The starting design is a nanobody of 121 residues, modelled against the sulfurtransferase complex subunit TusB from Halobacteria.

Target sequence: MLYLIDEPMADIGLRTAAGDPEAVVVLLQDGVYLTPEIDADLYAVEKDVAVRGVDLPTEIESVSYDAVVELIVENEVKNFA

Starting design: QVQLQESGGGLVQPGGSLRLSCAASGRIDNIDFYSWFRQAPGKEREFVAVAFAIGGSTFYADSVQGRFTVSRDDAKNTVYLQMNSLKPEDTAVYYCAIWLRGEGFYLKPYWGQGTQVTVSA

Predicted complex (target, then binder):
């Protein structure tokens, strides 16, 4: 399942994703400041990262918003943003 | 049920402009995103633009950046796509989609029927 996560709902969003062995997490907006320690595929939106000057850890991959929209179309999505 | 009404498609010369509209009606609580996609004959559907309702952020495919502008009127549950400097490669059926957050934070898409845009050389 795809999880869209911004900072305000990150606690419940990341806890929900941690319970899903197939979780794919996309950090967006202020959520790109987070460094989640959960067993999931972790992505951060490149434009949100660049605007905020964030140095992403190697375990978090940068993705474009258009790639995020394609993921949203192709998956079941929970939106915590 | 949710219904989408798309309009504004048509035939235009290269360099011309069109404005697409997509009005949503029915059982609508909150819309998380408005989006535009397009599909040219024999090709897969591709992303064009997205407008987030919260925060007001917009994002565009590289192929349309600087030429297309997405906007919305939340009071009317309507999204617009202003298309300028049109090129033959913009020829496609354009689809709007709206994305609503339902129970359990699930995001659900609703798609329009599409409107034809033809840019003749």
């Amino acid at each position: 399942m795809l999880y869209l996560i911004d900072e305000p709902m990150a606690d419940i969003g990341l806890r929900t994703a941690a319970g899903d062995p197939e979780a794919v997490v996309v950090l967006l907006q202020d959520g790109v400041y987070l460094t989640p320690e959960i067993d999931a595929d972790l992505y951060a939106v490149e434009k949100d990262v660049a605007v905020r000057g964030v140095d992403l850890p190697t375990e978090i991959e940068s993705v474009s918003y258009d790639a995020v929209v394609e993921l949203i179309v192709e998956n079941e999505v929970k939106n915590f943003a | 049920q949710v219904q989408l009404q798309e309009s504004g498609g048509g035939l235009v010369q290269p360099g011309g402009s069109l404005r697409l509209s997509c009005a949503a009606s029915g059982r609508i609580d909150n819309i998380d995103f408005y989006s535009w996609f397009r599909q040219a004959p024999g090709k897969e559907r591709e992303f064009v633009a997205v407008a987030f309702a919260i925060g007001g952020s917009t994002f565009y495919a590289d192929s349309v950046q600087g030429r297309f502008t997405v906007s919305r009127d939340d009071a009317k549950n309507t999204v617009y796509l202003q298309m300028n400097s049109l090129k033959p490669e913009d020829t496609a059926v354009y689809y709007c989609a709206i994305w609503l957050r339902g129970e359990g934070f699930y995001l659900k898409p609703y798609w329009g029927q599409g409107t034809q845009v033809t840019v003749s050389a």

Residues are numbered sequentially along each chain, not by an antibody scheme. The binder's Phe33, Phe37, Phe47, Phe52, Phe59 and Trp99 cover a target helix bearing Tyr65, Val69, Ile72 and Val73. CDR3 runs beside a target strand, where the backbones of binder Phe105 and Leu107 hydrogen-bond to Asn79 and Val77, respectively. Binder Asp32 also bonds to Asn79. All structures and outcomes here come from computation, and none has been checked by experiment. Each mutant is built on the incumbent, the best design so far, and compared with it.

The first mutant, Gly104Arg + Phe105Leu + Leu107Val, underperforms in silico. It cannot be placed reliably, so its contacts are unknown. The CDR3 changes shrink side chains that lay against target Phe80 and Val77 and put a positive charge near target Lys78, any of which could be costly.

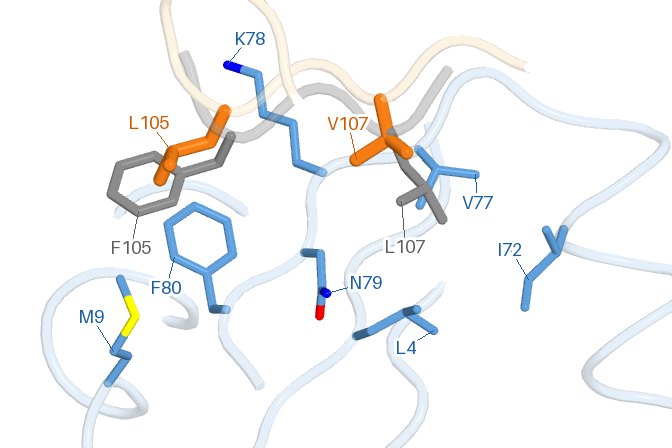
Phe105Leu and Leu107Val near target Val77, Asn79 and Phe80, with old side chains gray, new ones orange and target residues blue. In every panel, a dashed line is a polar contact in that particular model; the discussion ignores those that don't recur across predictions.

Asp32Pro + Phe33Ile + Phe52Val gives a predicted loss, again without a dependable model. Proline cannot reproduce the aspartate's hydrogen bond to target Asn79, and the rings that met target Ile72 and Tyr65 are removed together.

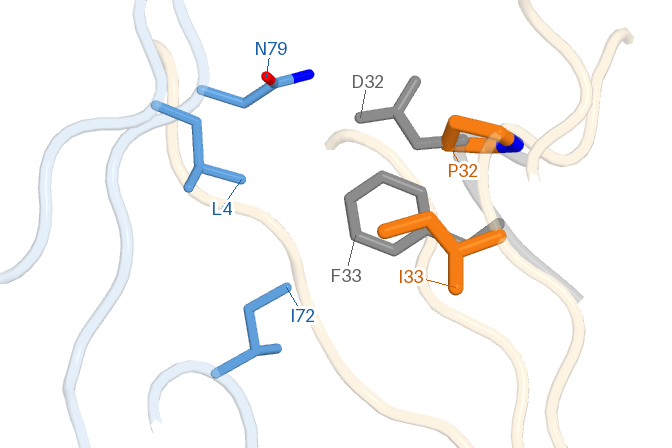
Phe33Ile and Asp32Pro beside target Leu4, Ile72 and Asn79.

With Ser57Thr + Gly104Asp + Phe105Tyr, predicted affinity rises. Where glycine only brushed target Lys78, Asp104 forms a salt bridge. Tyr105 keeps the backbone bond and the contact with target Phe80 while also reaching Ile12. Position 57, in CDR2, has no lasting contact before or after, so the CDR3 changes are the likelier contributors. This mutant becomes the incumbent.

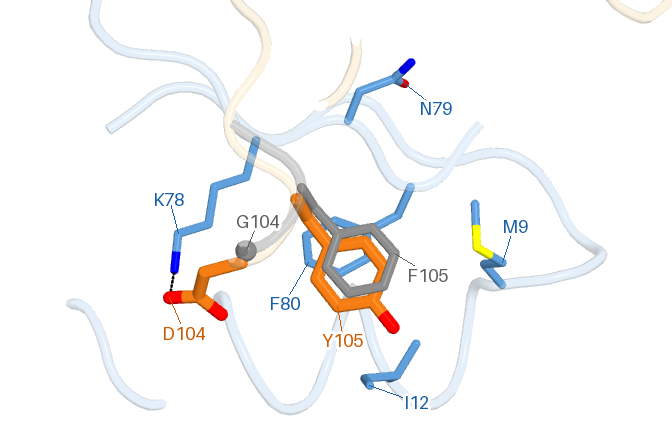
Phe105Tyr and Gly104Asp with target Ile12, Lys78 and Phe80.

Asp32Glu + Phe59Tyr + Leu107Gly is far inferior by the score, and its placement is uncertain. Glycine removes the leucine side chain from target Val77 and Asn79 and may loosen the paired backbone. The other changes alter residues that met target Asn79, Lys47 and Tyr65.

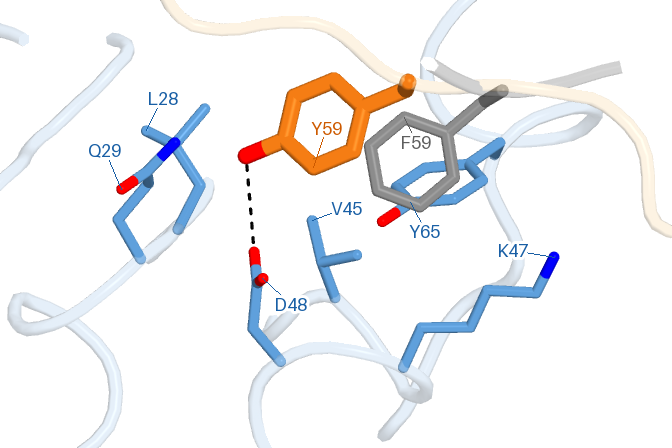
Phe59Tyr near target Lys47, Asp48 and Tyr65.

A large predicted loss follows Asp32Gln + Tyr105Gln + Tyr106Trp. No trustworthy complex emerges, but glutamine seems a poor substitute for a ring against the target's nonpolar Ile12 and Phe80. Tryptophan may also fit less well where tyrosine met target Met1 and Lys78.

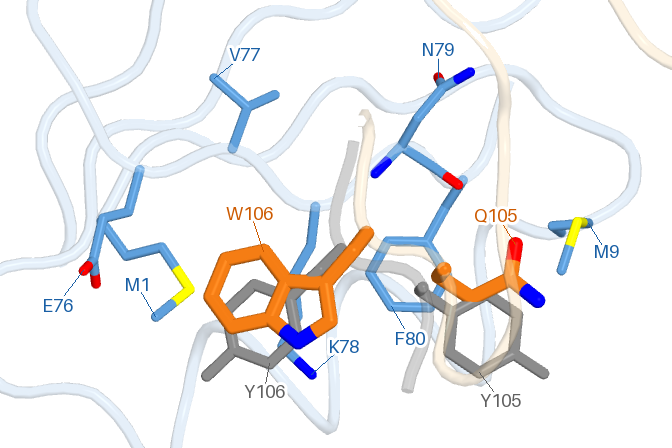
Tyr105Gln and Tyr106Trp near target Met1, Lys78 and Phe80.

Phe59Tyr + Asp104Ser + Leu107Phe is expected to reduce affinity sharply. Its position on the target is unresolved. Serine lacks the charge to pair with target Lys78, though that effect cannot be separated from the two enlarged side chains.

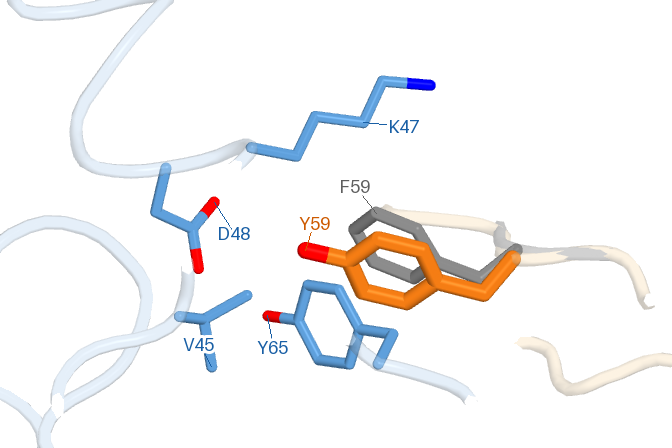
Phe59Tyr laid onto the earlier design's pose, near target Lys47 and Tyr65.

Phe33Ile + Ile54Pro outperforms the incumbent by a wide margin in silico and replaces it. Ile33, in CDR1, retains the contact with target Ile72, while Pro54 gives up a faint one with Gln29. Binder Phe52 now reaches Ile72, and framework Trp111 reaches target Val73. Binder Asp62 no longer lies near the like charge of target Asp66, although binder Arg101 loses a bond to the Asn79 backbone.

The smaller residue at 33 may let the binder settle against the helix, and proline may stiffen CDR2. Phe33Ile also appeared in the second mutant, a reminder that a combined loss does not condemn each change.

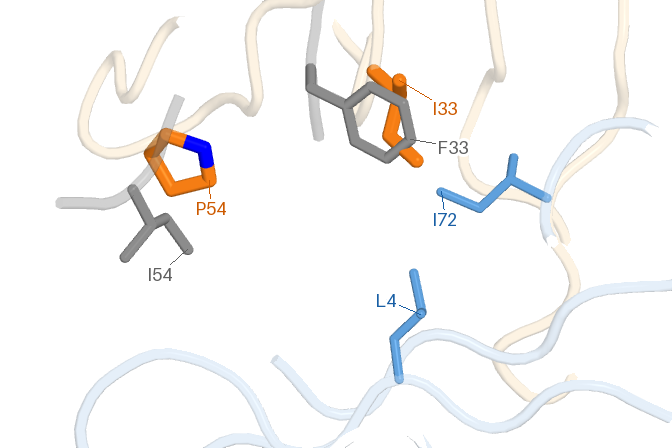
Phe33Ile and Ile54Pro, with target Leu4 and Ile72.

Predicted affinity falls steeply with Asp32Gln + Tyr105Leu. Gln32 only grazes target Asn79, in place of a hydrogen bond. Tyr105 had by now spanned target Met9, Ile12 and Phe80; leucine keeps only Phe80 and loses the backbone bond. The neighbouring Asp104 salt bridge also disappears, suggesting that these CDR3 interactions support one another.

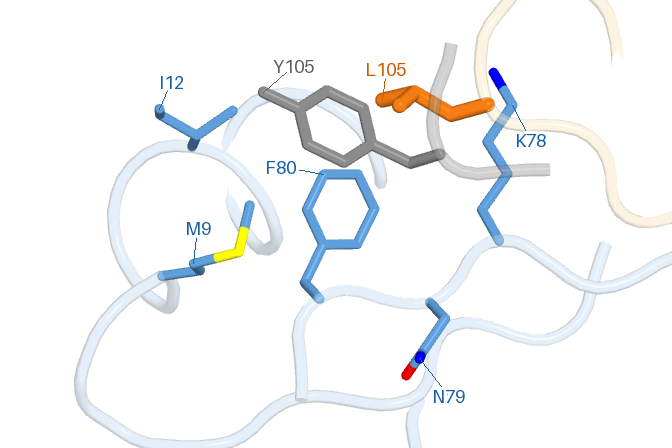
Tyr105Leu with target Met9, Ile12, Asn79 and Phe80.

Ile33Phe + Ala53Val + Tyr105Phe underperforms badly in silico. Phe33 still meets target Ile72, but binder Phe52 no longer does, consistent with the larger residue at 33 getting in the way. Phe105 loses target Met9, and position 53 stays out of contact. New contacts from binder Arg101 to Ala81 and Tyr106 to Glu76 evidently do not compensate.

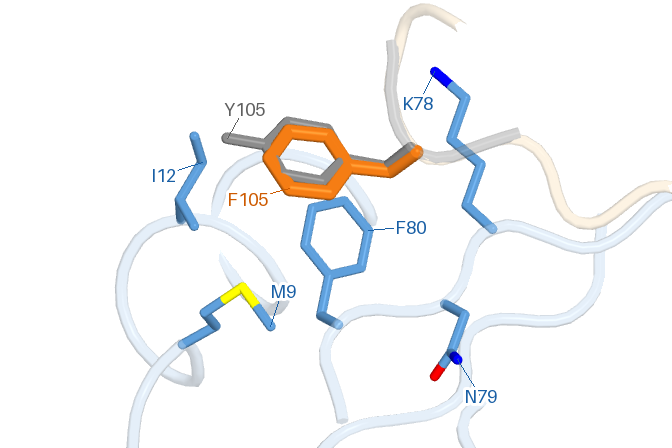
Tyr105Phe beside target Met9, Ile12 and Phe80.

Tyr106Ala + Leu107Phe brings a large predicted loss. Phe107 preserves the leucine's contacts, whereas Ala106 loses target Met1 and scarcely reaches Lys78. The missing ring is the more obvious suspect, although binder Ile33 also parts from target Ile72.

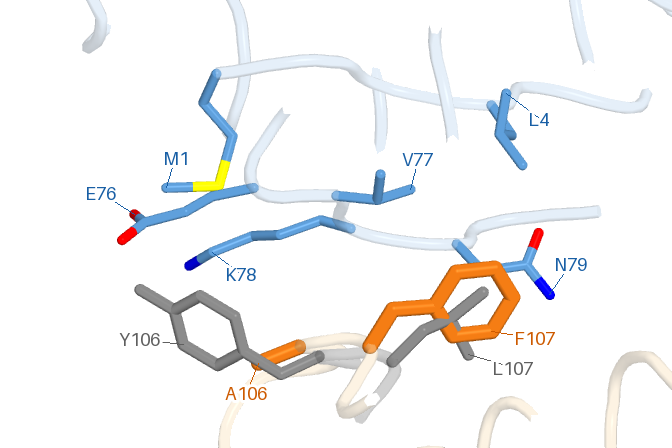
Leu107Phe and Tyr106Ala with target Met1, Val77, Lys78 and Asn79.

The mutant Ile33Leu + Phe52Asp + Tyr106Phe scores as far inferior, with no reliable binding arrangement. The harshest change chemically is at 52, where a carboxylate replaces a ring that lay against target Tyr65 and Ile72. The two conservative changes cannot be judged separately.

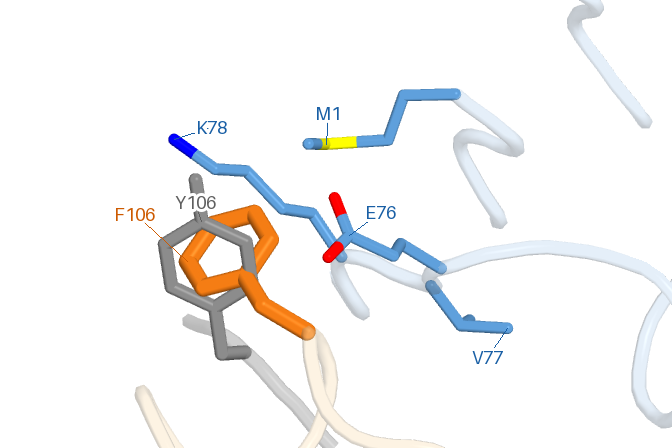
Tyr106Phe laid onto the earlier design's pose, near target Met1 and Lys78.

For Arg101Ile + Tyr105Phe + Leu107Gly, predicted affinity drops markedly, and the model again fails to settle on a placement. Arg101 had only marginal contact with target Asn79 and Ala81, so stripping the leucine from the strand pairing looks the likelier cause.

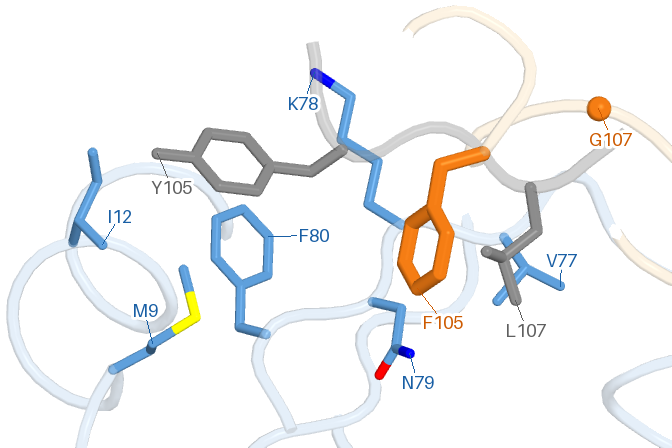
Tyr105Phe and Leu107Gly laid onto the earlier design's pose, near target Val77, Asn79 and Phe80.

Phe59Pro + Asp104Tyr is expected to reduce affinity. Proline retains target Tyr65 but not Asp66, and Tyr104 replaces the salt bridge with a glancing touch on Lys78. Added bulk at 104 appears to be no substitute for complementary charge.

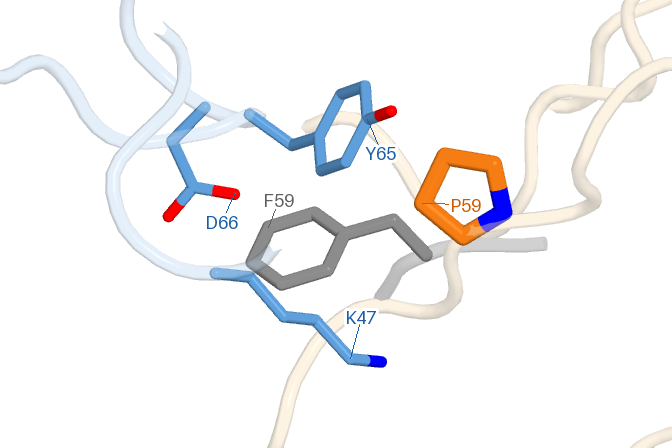
Phe59Pro beside target Lys47, Tyr65 and Asp66.

Asp32Tyr + Phe59Tyr + Tyr106Glu is inferior by the score. Tyr59 gains a hydrogen bond to target Asp48 and contact with Lys47, and binder Asp104 adds a backbone hydrogen bond with Lys78. However, Tyr32 rests on target Asn79 without bonding to it, and Glu106 abandons Met1 and sits near the target's negative Glu76. These costs plausibly outweigh the gains.

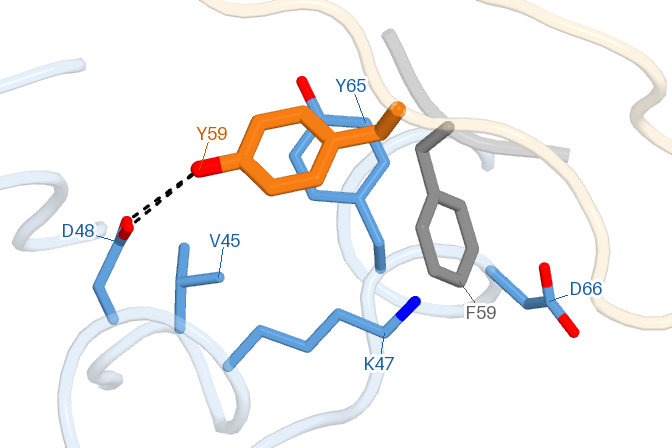
Phe59Tyr with target Lys47, Asp48, Tyr65 and Asp66.

Thr57Met + Arg101Lys + Tyr105Phe yields a predicted loss. Methionine makes fuller contact with target Gln29 and Tyr65, while Lys101 remains peripheral and Phe105 again loses target Met9. The tyrosine's extra reach may matter, but these modest differences do not clearly explain the result.

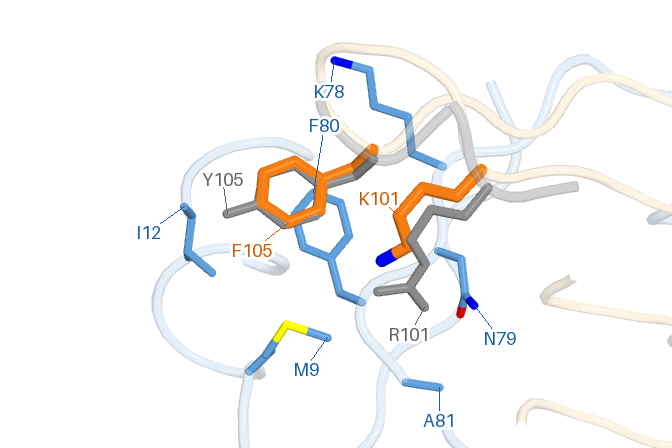
Tyr105Phe and Arg101Lys near target Met9, Asn79, Phe80 and Ala81.

With Thr57Tyr + Tyr105Glu + Leu107Gly, predicted affinity falls a long way. The binder shifts, and Tyr57 bonds to target Asp6 and lies against Leu28 and Gln29. Glu105 has no stable contact, Gly107 keeps only its backbone bond, and both the Asp104 salt bridge and the Ile33 contact with target Ile72 vanish. The new contacts, including some from binder Asp32 and Arg101 to Asn79, apparently cannot replace the CDR3 anchors.

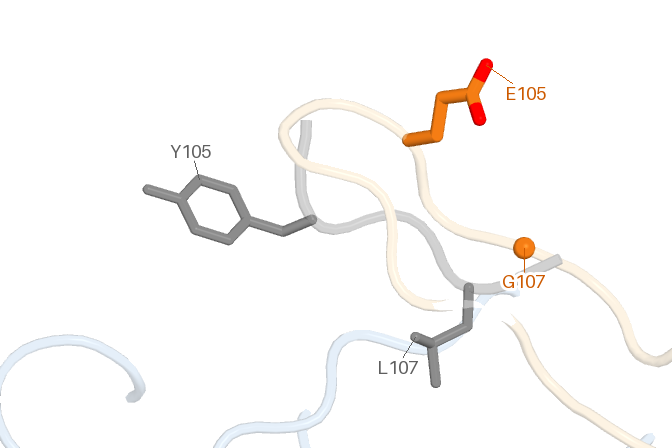
Tyr105Glu and Leu107Gly, with the old binder laid onto the new pose and no target residue close enough to draw.

Gly55Asp + Thr58Leu + Gly102Glu is expected to enhance affinity and becomes the incumbent. None of these positions had a steady contact before. Asp55, in CDR2, now lies against target Gln29 and hydrogen-bonds to it, a natural pairing of carboxylate and amide. It is the most visible explanation, though Leu58 and Glu102, still out of contact, could act indirectly.

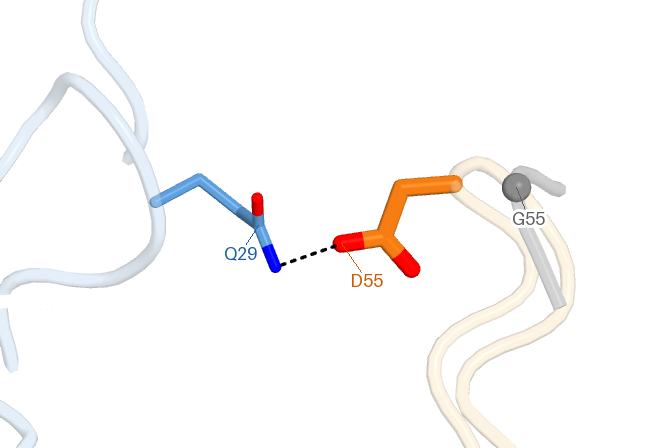
Gly55Asp beside target Gln29.

Ile33Trp + Val50Phe + Leu107Ser underperforms heavily in silico. Trp33 extends from target Ile72 to Leu4, Val77 and Asn79, and Phe50 adds Ile72 to its contact with Val69. Yet Ser107 loses its hold on the strand, and binder Asp55 and Thr57 lose close packing with Gln29 and Tyr65. The added bulk may wedge the partners apart, or serine may simply be too small and polar.

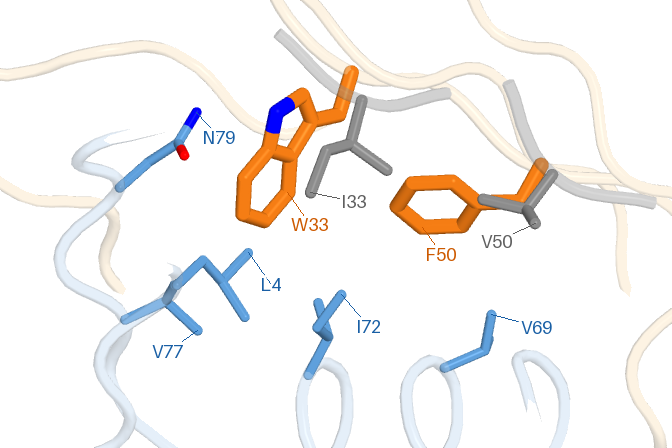
Ile33Trp and Val50Phe with target Leu4, Val69, Ile72, Val77 and Asn79.

The best design overall therefore carries Phe33Ile + Ile54Pro + Gly55Asp + Ser57Thr + Thr58Leu + Gly102Glu + Gly104Asp + Phe105Tyr. It is far superior to the start by the score, and its interface is predicted with confidence.

Final design: QVQLQESGGGLVQPGGSLRLSCAASGRIDNIDIYSWFRQAPGKEREFVAVAFAPDGTLFYADSVQGRFTVSRDDAKNTVYLQMNSLKPEDTAVYYCAIWLREEDYYLKPYWGQGTQVTVSA

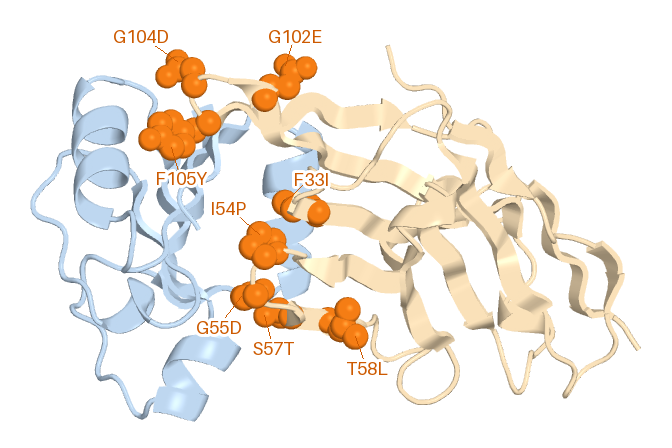
The final complex, with the target pale blue, the binder pale orange and side chains that differ from the start as orange spheres.

The predictions favor a binder that covers the target's helix and pairs with its strand. On the helix, target Tyr65, Val69, Ile72 and Val73 take nonpolar side chains: the binder's phenylalanines at 37, 47, 52 and 59, Val50, Trp99, Trp111 and a compact isoleucine at 33. Along the strand, the models favor preserving the backbone bonds, with Tyr105 against target Ile12 and Phe80, Tyr106 against Met1 and Lys78, and Leu107 against Val77 and Asn79. Around these, binder aspartates at 32, 55 and 104 meet target Asn79, Gln29 and Lys78, respectively, and Thr57 also bonds to Gln29.

Because no change was tested alone, individual preferences remain inferences. The predictions argue against small or polar replacements for the rings at 52, 105 and 106 or the leucine at 107, extra bulk at 33, negative charge near target Glu76, and giving up the aspartates at 32 and 104. New contacts appear to help only when the existing anchors stay in place.